Biochemist: The target is a HigA family addiction module antidote protein from Phyllobacterium: MMMKTPANRWTPHWAIHPGEHLRECIEAHGLTTEEFARRIEVPVAIVDAIIAGQHPITLDIATCIDRTLGIMPELWFVLQLRWQRYQESFQASA

The starting minibinder is: SIVFHQIHAVMPAGSPRLVEEAADVLVDFLEYRGDRGATVAVRLTKDGYAEFTVRAEARDAEKVRQILRFYKMRVRLRAEKRKQQ

The two are predicted to dock like this:
Amino acid sequence: MMMKTPANRWTPHWAIHPGEHLRECIEAHGLTTEEFARRIEVPVAIVDAIIAGQHPITLDIATCIDRTLGIMPELWFVLQLRWQRYQESFQASA
Amino acid sequence: SIVFHQIHAVMPAGSPRLVEEAADVLVDFLEYRGDRGATVAVRLTKDGYAEFTVRAEARDAEKVRQILRFYKMRVRLRAEKRKQQ
Repeated sequence: MMMKTPANRWTPHWAIHPGEHLRECIEAHGLTTEEFARRIEVPVAIVDAIIAGQHPITLDIATCIDRTLGIMPELWFVLQLRWQRYQESFQASA
Repeated sequence: SIVFHQIHAVMPAGSPRLVEEAADVLVDFLEYRGDRGATVAVRLTKDGYAEFTVRAEARDAEKVRQILRFYKMRVRLRAEKRKQQ
């Protein structure tokens, strides 16, 4: 049994950018990115950029995802923070 | 007084990186919420499942369930793709 607490020190050894999570989630709901973009009222180019890791999931976008897919905004913010910490671990060892 | 709930979930362990990530994301979420008394326990079963037991404040319990459902969906999707090949 492995137990973790918020007080445990954690340095991510591996992370996926939030866009990859979003792509899999869209797929699991049986949508194309075009259909998803239309439902959240965001240009498909922005959705593509999020999936590619080139655009953040902002509060406005996360709110639309919640309304459309039932996924709370806080999940995306935790995933983005985790990804940022992972990227910073490559830079902070100096 | 603060009331804690225990949340239980089971998912296939065939995607061990997703299982580990689910545990880490739960911890990060609970830290983000300031839920300092929370715990995340994961047990691997002989049958190839990961059992999650999460202790969290009542105010966070539904959100913990949402995170577990999110990862359960993703683990099941990857397992289904693996079998369809």

Structural biologist: All the structures and binding changes we discuss are computed predictions, with nothing measured at the bench.

Biochemist: Does changing binder Asp24 to Ile cost us any binding?

Structural biologist: Asp24, in helix 1, forms salt bridges with target Lys4 and Arg82 and rests against Trp10. Yes, predicted binding drops. Isoleucine lies against target Trp10 and Arg82 but cannot pair with a charge, which probably explains the loss. Binder Val42 also loses its backbone hydrogen bond to target Met2.

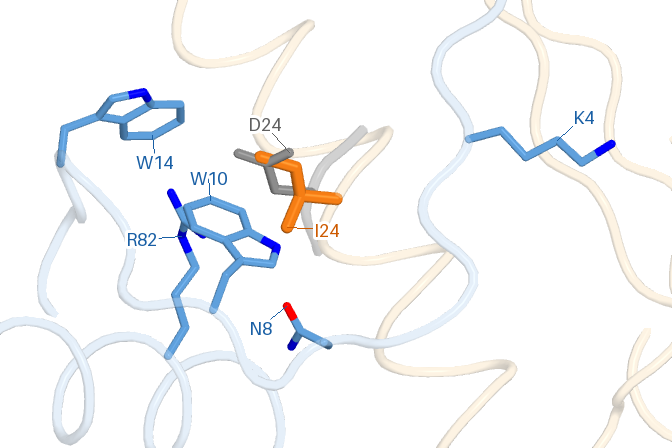
Binder Asp24 (gray) to Ile (orange), with target Lys4, Asn8, Trp10, Trp14 and Arg82 in blue. In every panel, a dashed line is a polar contact in that particular model; the text follows the consensus of the predictions, so the two can differ.

Biochemist: Binder Val40 to Ile: keep or toss?

Structural biologist: Val40, in strand 2, hydrogen bonds backbone to backbone with target Lys4. Either would do, as predicted binding is unaffected, so valine stays. Isoleucine preserves the bond and adds packing against Lys4, plausibly because both side chains are beta-branched and suit a strand.

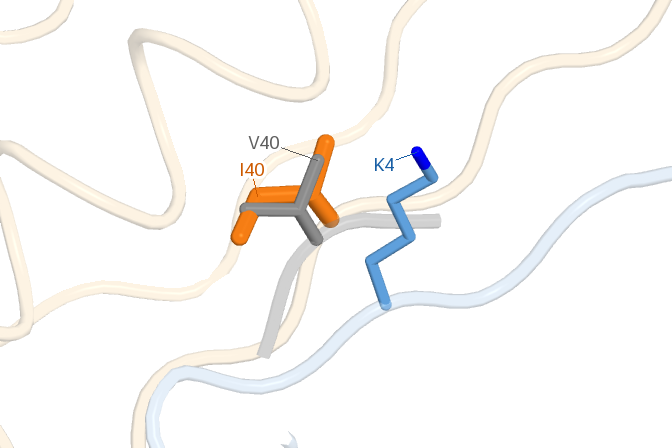
Binder Val40 to Ile, beside target Lys4.

Biochemist: Where does binder Glu20 to Lys land relative to the incumbent, our best design so far?

Structural biologist: This helix 1 glutamate only grazes target His13. The design is predicted to land below the incumbent. Lysine settles against target Trp14, while binder Asp24 loses its salt bridge to target Lys4. Added positive charge may be unwelcome near that basic patch.

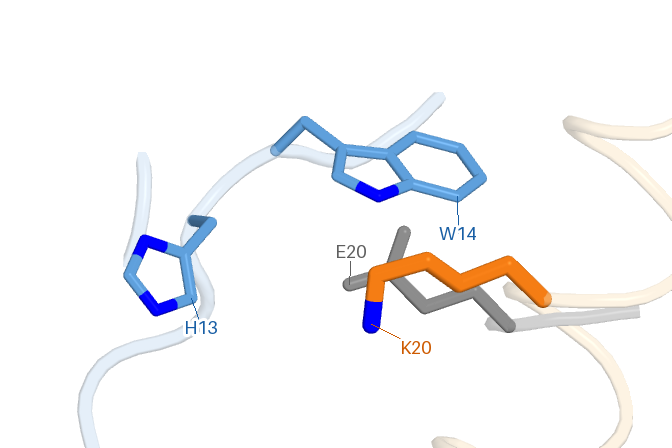
Binder Glu20 to Lys, with target His13 and Trp14.

Biochemist: Should binder Arg17 to Gly be avoided?

Structural biologist: Arg17, in helix 1, leans on target Trp14. The change is neutral in the model, so not necessarily, though it isn't carried forward. Glycine makes no lasting contact, suggesting that this packing contributes little here.

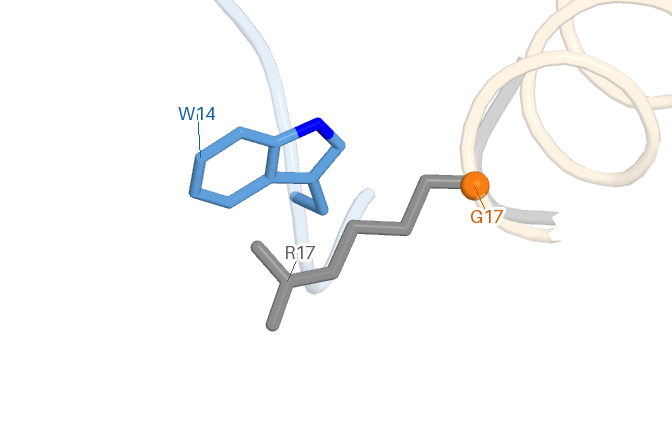
Binder Arg17 to Gly, beside target Trp14.

Biochemist: How does binder Val25 to Arg compare with the incumbent in affinity?

Structural biologist: Val25, in helix 1, lightly touches target Leu75, Val78, Leu79 and Arg82. The design is predicted to fall far short. It has no reliable placement on the target, so I can't describe new contacts. A long, charged side chain probably cannot fit against this largely hydrophobic surface.

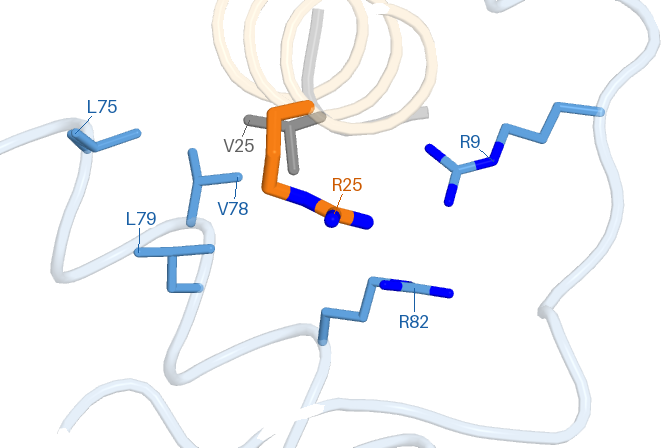
Binder Val25 to Arg, with target Arg9, Leu75, Val78, Leu79 and Arg82.

Biochemist: Do we lose anything with binder Tyr71 to Asn?

Structural biologist: Tyr71, in helix 2, brushes target His21 and Leu79. Predicted binding holds, and the incumbent stays. Asparagine has no steady contact. Binder Arg74 loses its hydrogen bond to target His21 while binder Val25 gains packing with target Leu79, so small shifts may offset each other.

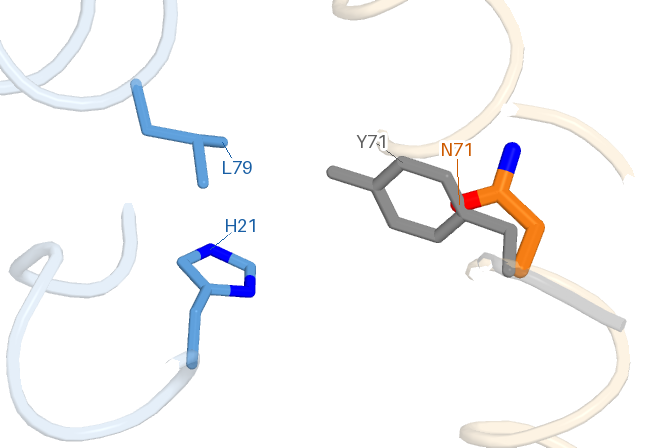
Binder Tyr71 to Asn, with target His21 and Leu79.

Biochemist: Keep or toss binder Arg33 to Ser?

Structural biologist: Arg33, in helix 1, forms a salt bridge with target Glu74. Either serves in the prediction, so arginine remains. Serine gives up the bridge, which may be dispensable because binder Lys63 pairs with the same glutamate.

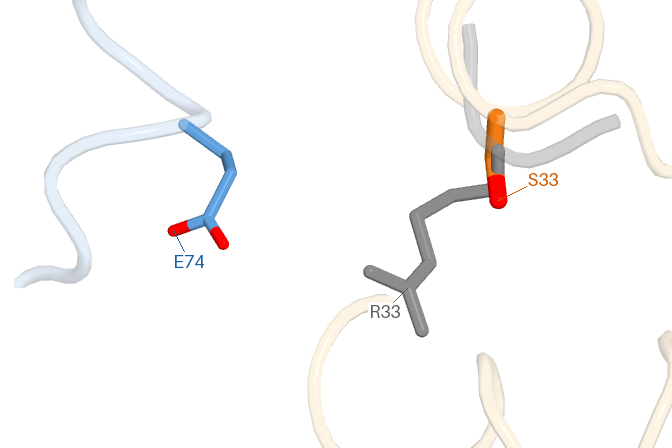
Binder Arg33 to Ser, beside target Glu74.

Biochemist: Where does binder Val42 to Phe rank?

Structural biologist: Val42, in strand 2, meets target Met2 through packing and a backbone hydrogen bond. The design is computed to be on par and isn't adopted. Phenylalanine keeps both interactions, so the backbone pairing seems indifferent to the extra bulk.

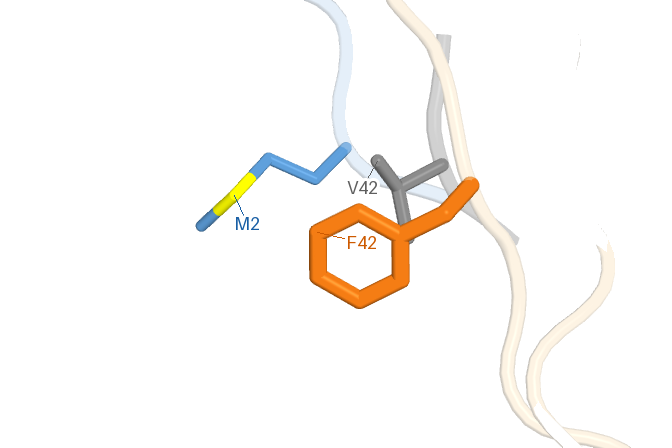
Binder Val42 to Phe, beside target Met2.

Biochemist: Is binder Ile67 to Tyr a change to avoid?

Structural biologist: Ile67, in helix 2, sits against target Met72. Yes, modelled binding drops. Tyrosine contacts target Leu75 instead, and binder Asp24 loses its salt bridge to target Arg82. The larger ring may shift how the binder sits.

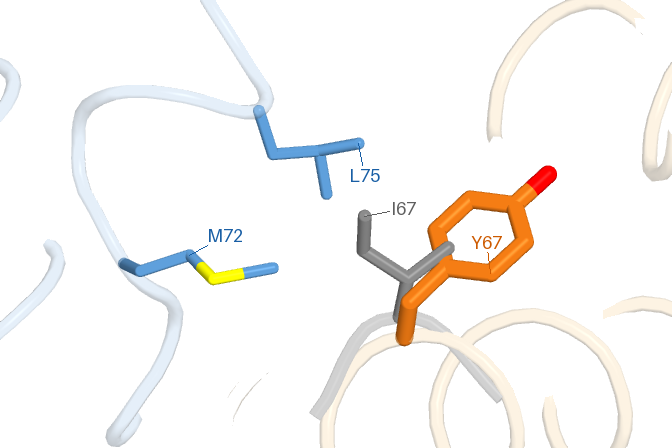
Binder Ile67 to Tyr, with target Met72 and Leu75.

Biochemist: How does binder Lys81 to His measure up against the incumbent?

Structural biologist: Lys81, in helix 2, forms a salt bridge with target Glu27. The design is predicted to outperform the incumbent and takes its place. Histidine has no steady target contact, but binder Phe70 gains packing against target His21, so the benefit may be indirect.

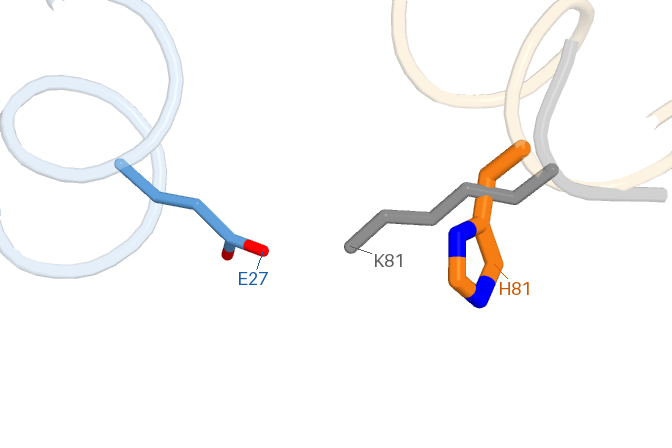
Binder Lys81 to His, beside target Glu27.

Biochemist: With His81 in place, does binder Leu30 to Phe cost anything?

Structural biologist: Leu30, in helix 1, just reaches target Pro6. Yes, binding is expected to weaken. Phenylalanine also only skims Pro6. Despite new contacts elsewhere, packing is lost between binder Val25 and target Val78, and between binder Phe70 and target His21. Perhaps the ring nudges the helices.

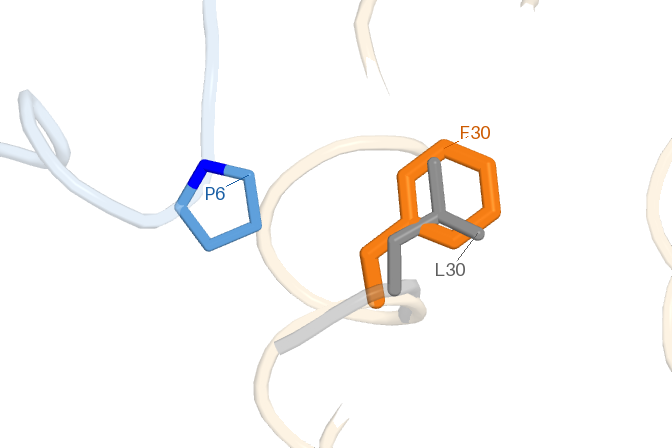
Binder Leu30 to Phe, beside target Pro6.

Biochemist: Binder Asp35 to Ser: keep or toss?

Structural biologist: Asp35 lies in a loop, in glancing contact with target Pro6. Predicted binding is the same either way, so aspartate stays. Serine touches Pro6 just as lightly, consistent with a peripheral position.

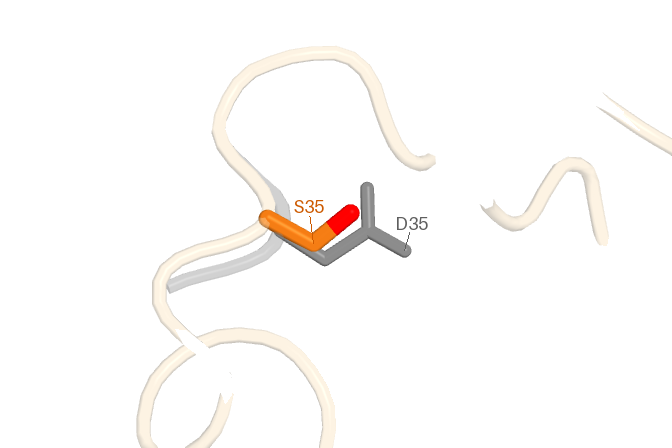
Binder Asp35 to Ser, with no target residue near enough to draw.

Biochemist: Where does binder Val40 to Met land?

Structural biologist: Val40 still makes its backbone bond to target Lys4. This design is predicted to land below the incumbent. That bond disappears, along with the one from binder Val42 to target Met2 and the bridge from binder Asp24 to target Lys4. Since isoleucine is tolerated, beta branching may help hold the strand in position.

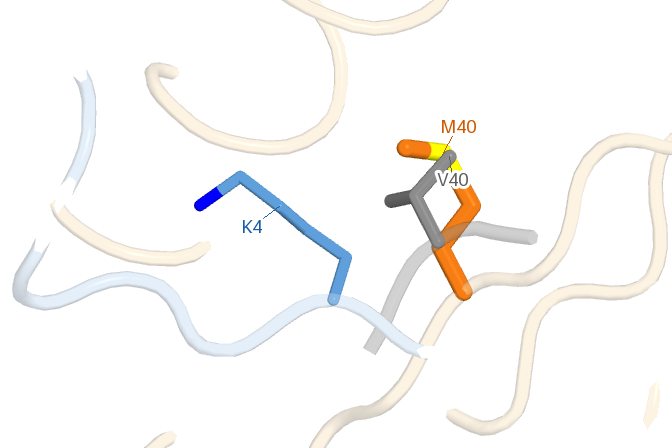
Binder Val40 to Met, beside target Lys4.

Biochemist: Should we avoid binder Leu18 to Ile?

Structural biologist: Leu18, in helix 1, grazes target Ile16 and His21. Yes, computed binding falls. Isoleucine has no steady contact, and binder Arg74 stops packing against target Glu24. Beta branching may suit this helix less well, though the contacts leave the cause uncertain.

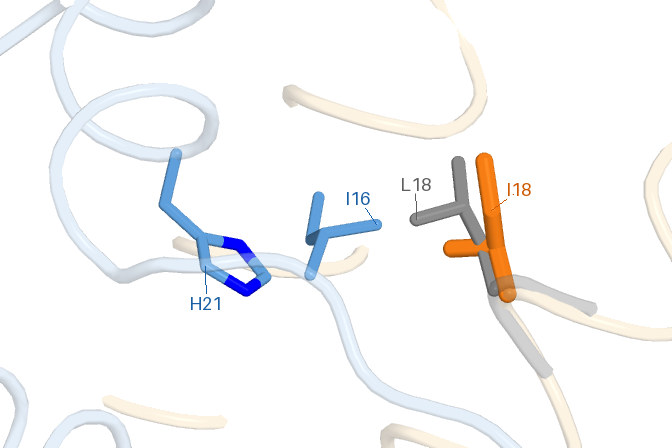
Binder Leu18 to Ile, with target Ile16 and His21.

Biochemist: How does binder Asp24 to Met compare in affinity?

Structural biologist: Asp24 bridges target Lys4 and Arg82 in this incumbent too. The design falls short in predicted affinity. Methionine, like isoleucine, rests on target Trp10 and Arg82 without either salt bridge. Hydrophobic contact apparently cannot replace the negative charge.

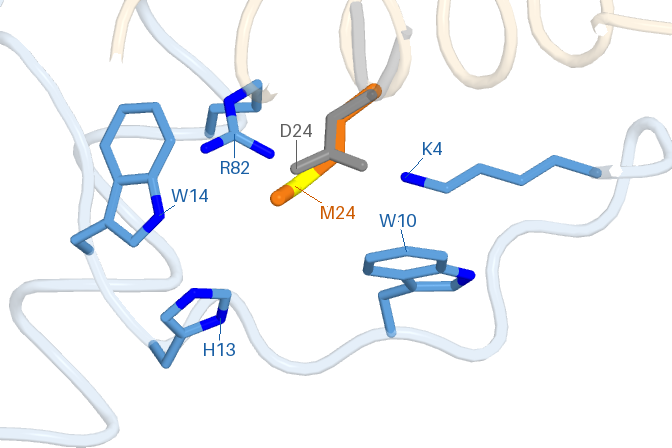
Binder Asp24 to Met, with target Lys4, Trp10, His13, Trp14 and Arg82.

Biochemist: Is there a cost to binder Lys83 to Ser?

Structural biologist: Lys83, late in helix 2, has no steady target contact. No, predicted binding improves, making this the incumbent. Serine has no partner either. Elsewhere, binder Glu20, Glu21 and Phe70 gain contacts with target His13, His21 and Leu79, respectively, while binder Val42 and Arg74 lose some. These shifts don't clearly explain the gain.

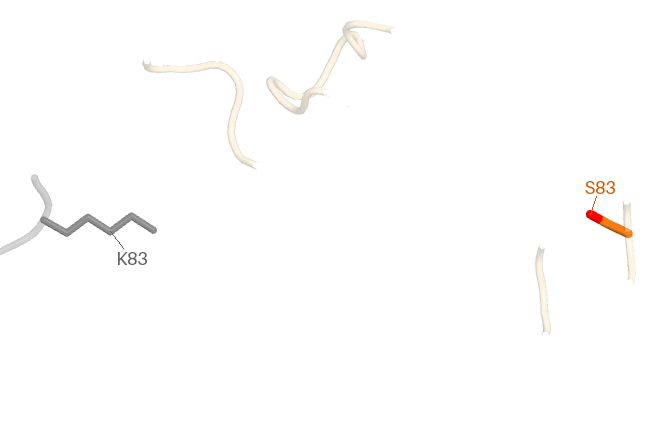
Binder Lys83 to Ser, with the old binder overlaid on the new pose and no target residue near enough to draw.

Biochemist: What about changing binder His81 to Lys, its starting residue: keep or toss?

Structural biologist: His81 has no lasting target contact in the incumbent. Either works, since predicted binding is about equal, and histidine stays. Lysine doesn't recover its bridge to target Glu27. Histidine's earlier advantage seems to depend on context, as it isn't evident alongside binder Ser83.

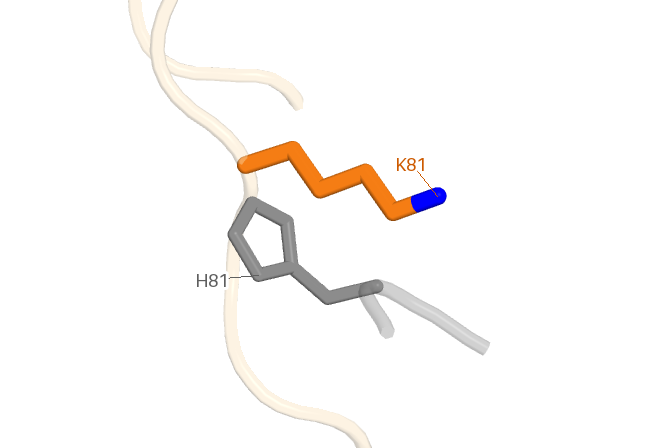
Binder His81 to Lys, with the old binder overlaid on the new pose and no target residue near enough to draw.

Biochemist: Where does binder Arg78 to Glu land relative to the incumbent?

Structural biologist: Arg78, in helix 2, pairs with target Glu24 in the starting design but has no steady contact in the incumbent. The design is predicted to land above it, and the change is kept. The glutamate sits near target Glu20, a like charge that wouldn't ordinarily help. However, binder Arg17 gains a salt bridge to that residue, and binder Arg17 and Glu21 both settle against target Ile16. These gains may outweigh the repulsion and the contacts lost elsewhere.

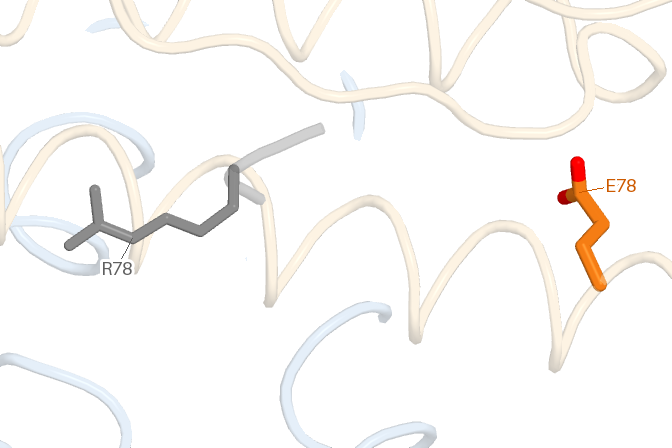
Binder Arg78 to Glu, with the old binder overlaid on the new pose and no target residue drawn.

Biochemist: Which design is best overall?

Structural biologist: The one combining Lys81 to His, Lys83 to Ser and Arg78 to Glu, which is predicted to bind far better than the start, with a confidently modelled interface: SIVFHQIHAVMPAGSPRLVEEAADVLVDFLEYRGDRGATVAVRLTKDGYAEFTVRAEARDAEKVRQILRFYKMRVRLEAEHRSQQ

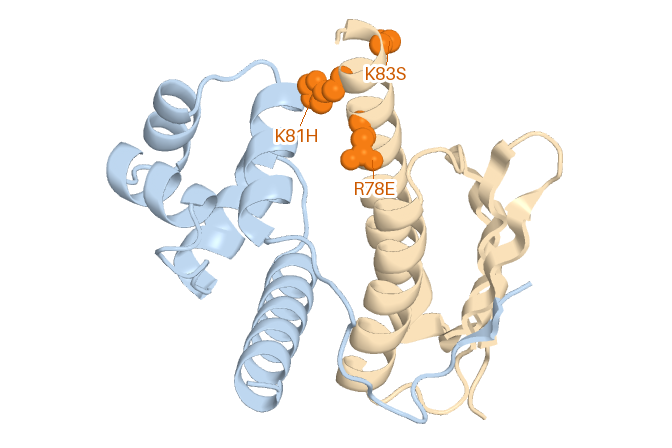
The whole final complex, with the target pale blue, the binder pale orange and the changed side chains Glu78, His81 and Ser83 as orange spheres.

Biochemist: So what does this target want from a binder?

Structural biologist: On binder helix 1, the predictions favor an acidic residue at position 24 to pair with target Lys4 and Arg82, and a compact hydrophobic one at 25 against target Val78. In strand 2, they favor valine or isoleucine at 40, with backbone bonds from 40 and 42 to target Lys4 and Met2. On helix 2, they favor isoleucine over tyrosine at 67, against target Met72. They also lean toward less positive charge near that helix's end, with Glu78 and Ser83, although the mechanism is unclear and 81 accepts histidine or lysine once Ser83 is present.

The modelled interface also uses binder positions that these designs never vary. Acidic Asp28 and Glu31 pair with target Arg85 and Arg9, and basic Lys63 and Arg74 with target Glu74 and Glu20. Binder Glu21 hydrogen bonds to target Ile16 and His21, while the binder's Phe29 and Phe70 rings cover target Met72 and Leu75.

The predictions argue against hydrophobic replacements at binder position 24, lysine at 20, isoleucine at 18, methionine at 40, bulky rings at 30 or 67 and, most strongly, arginine at 25.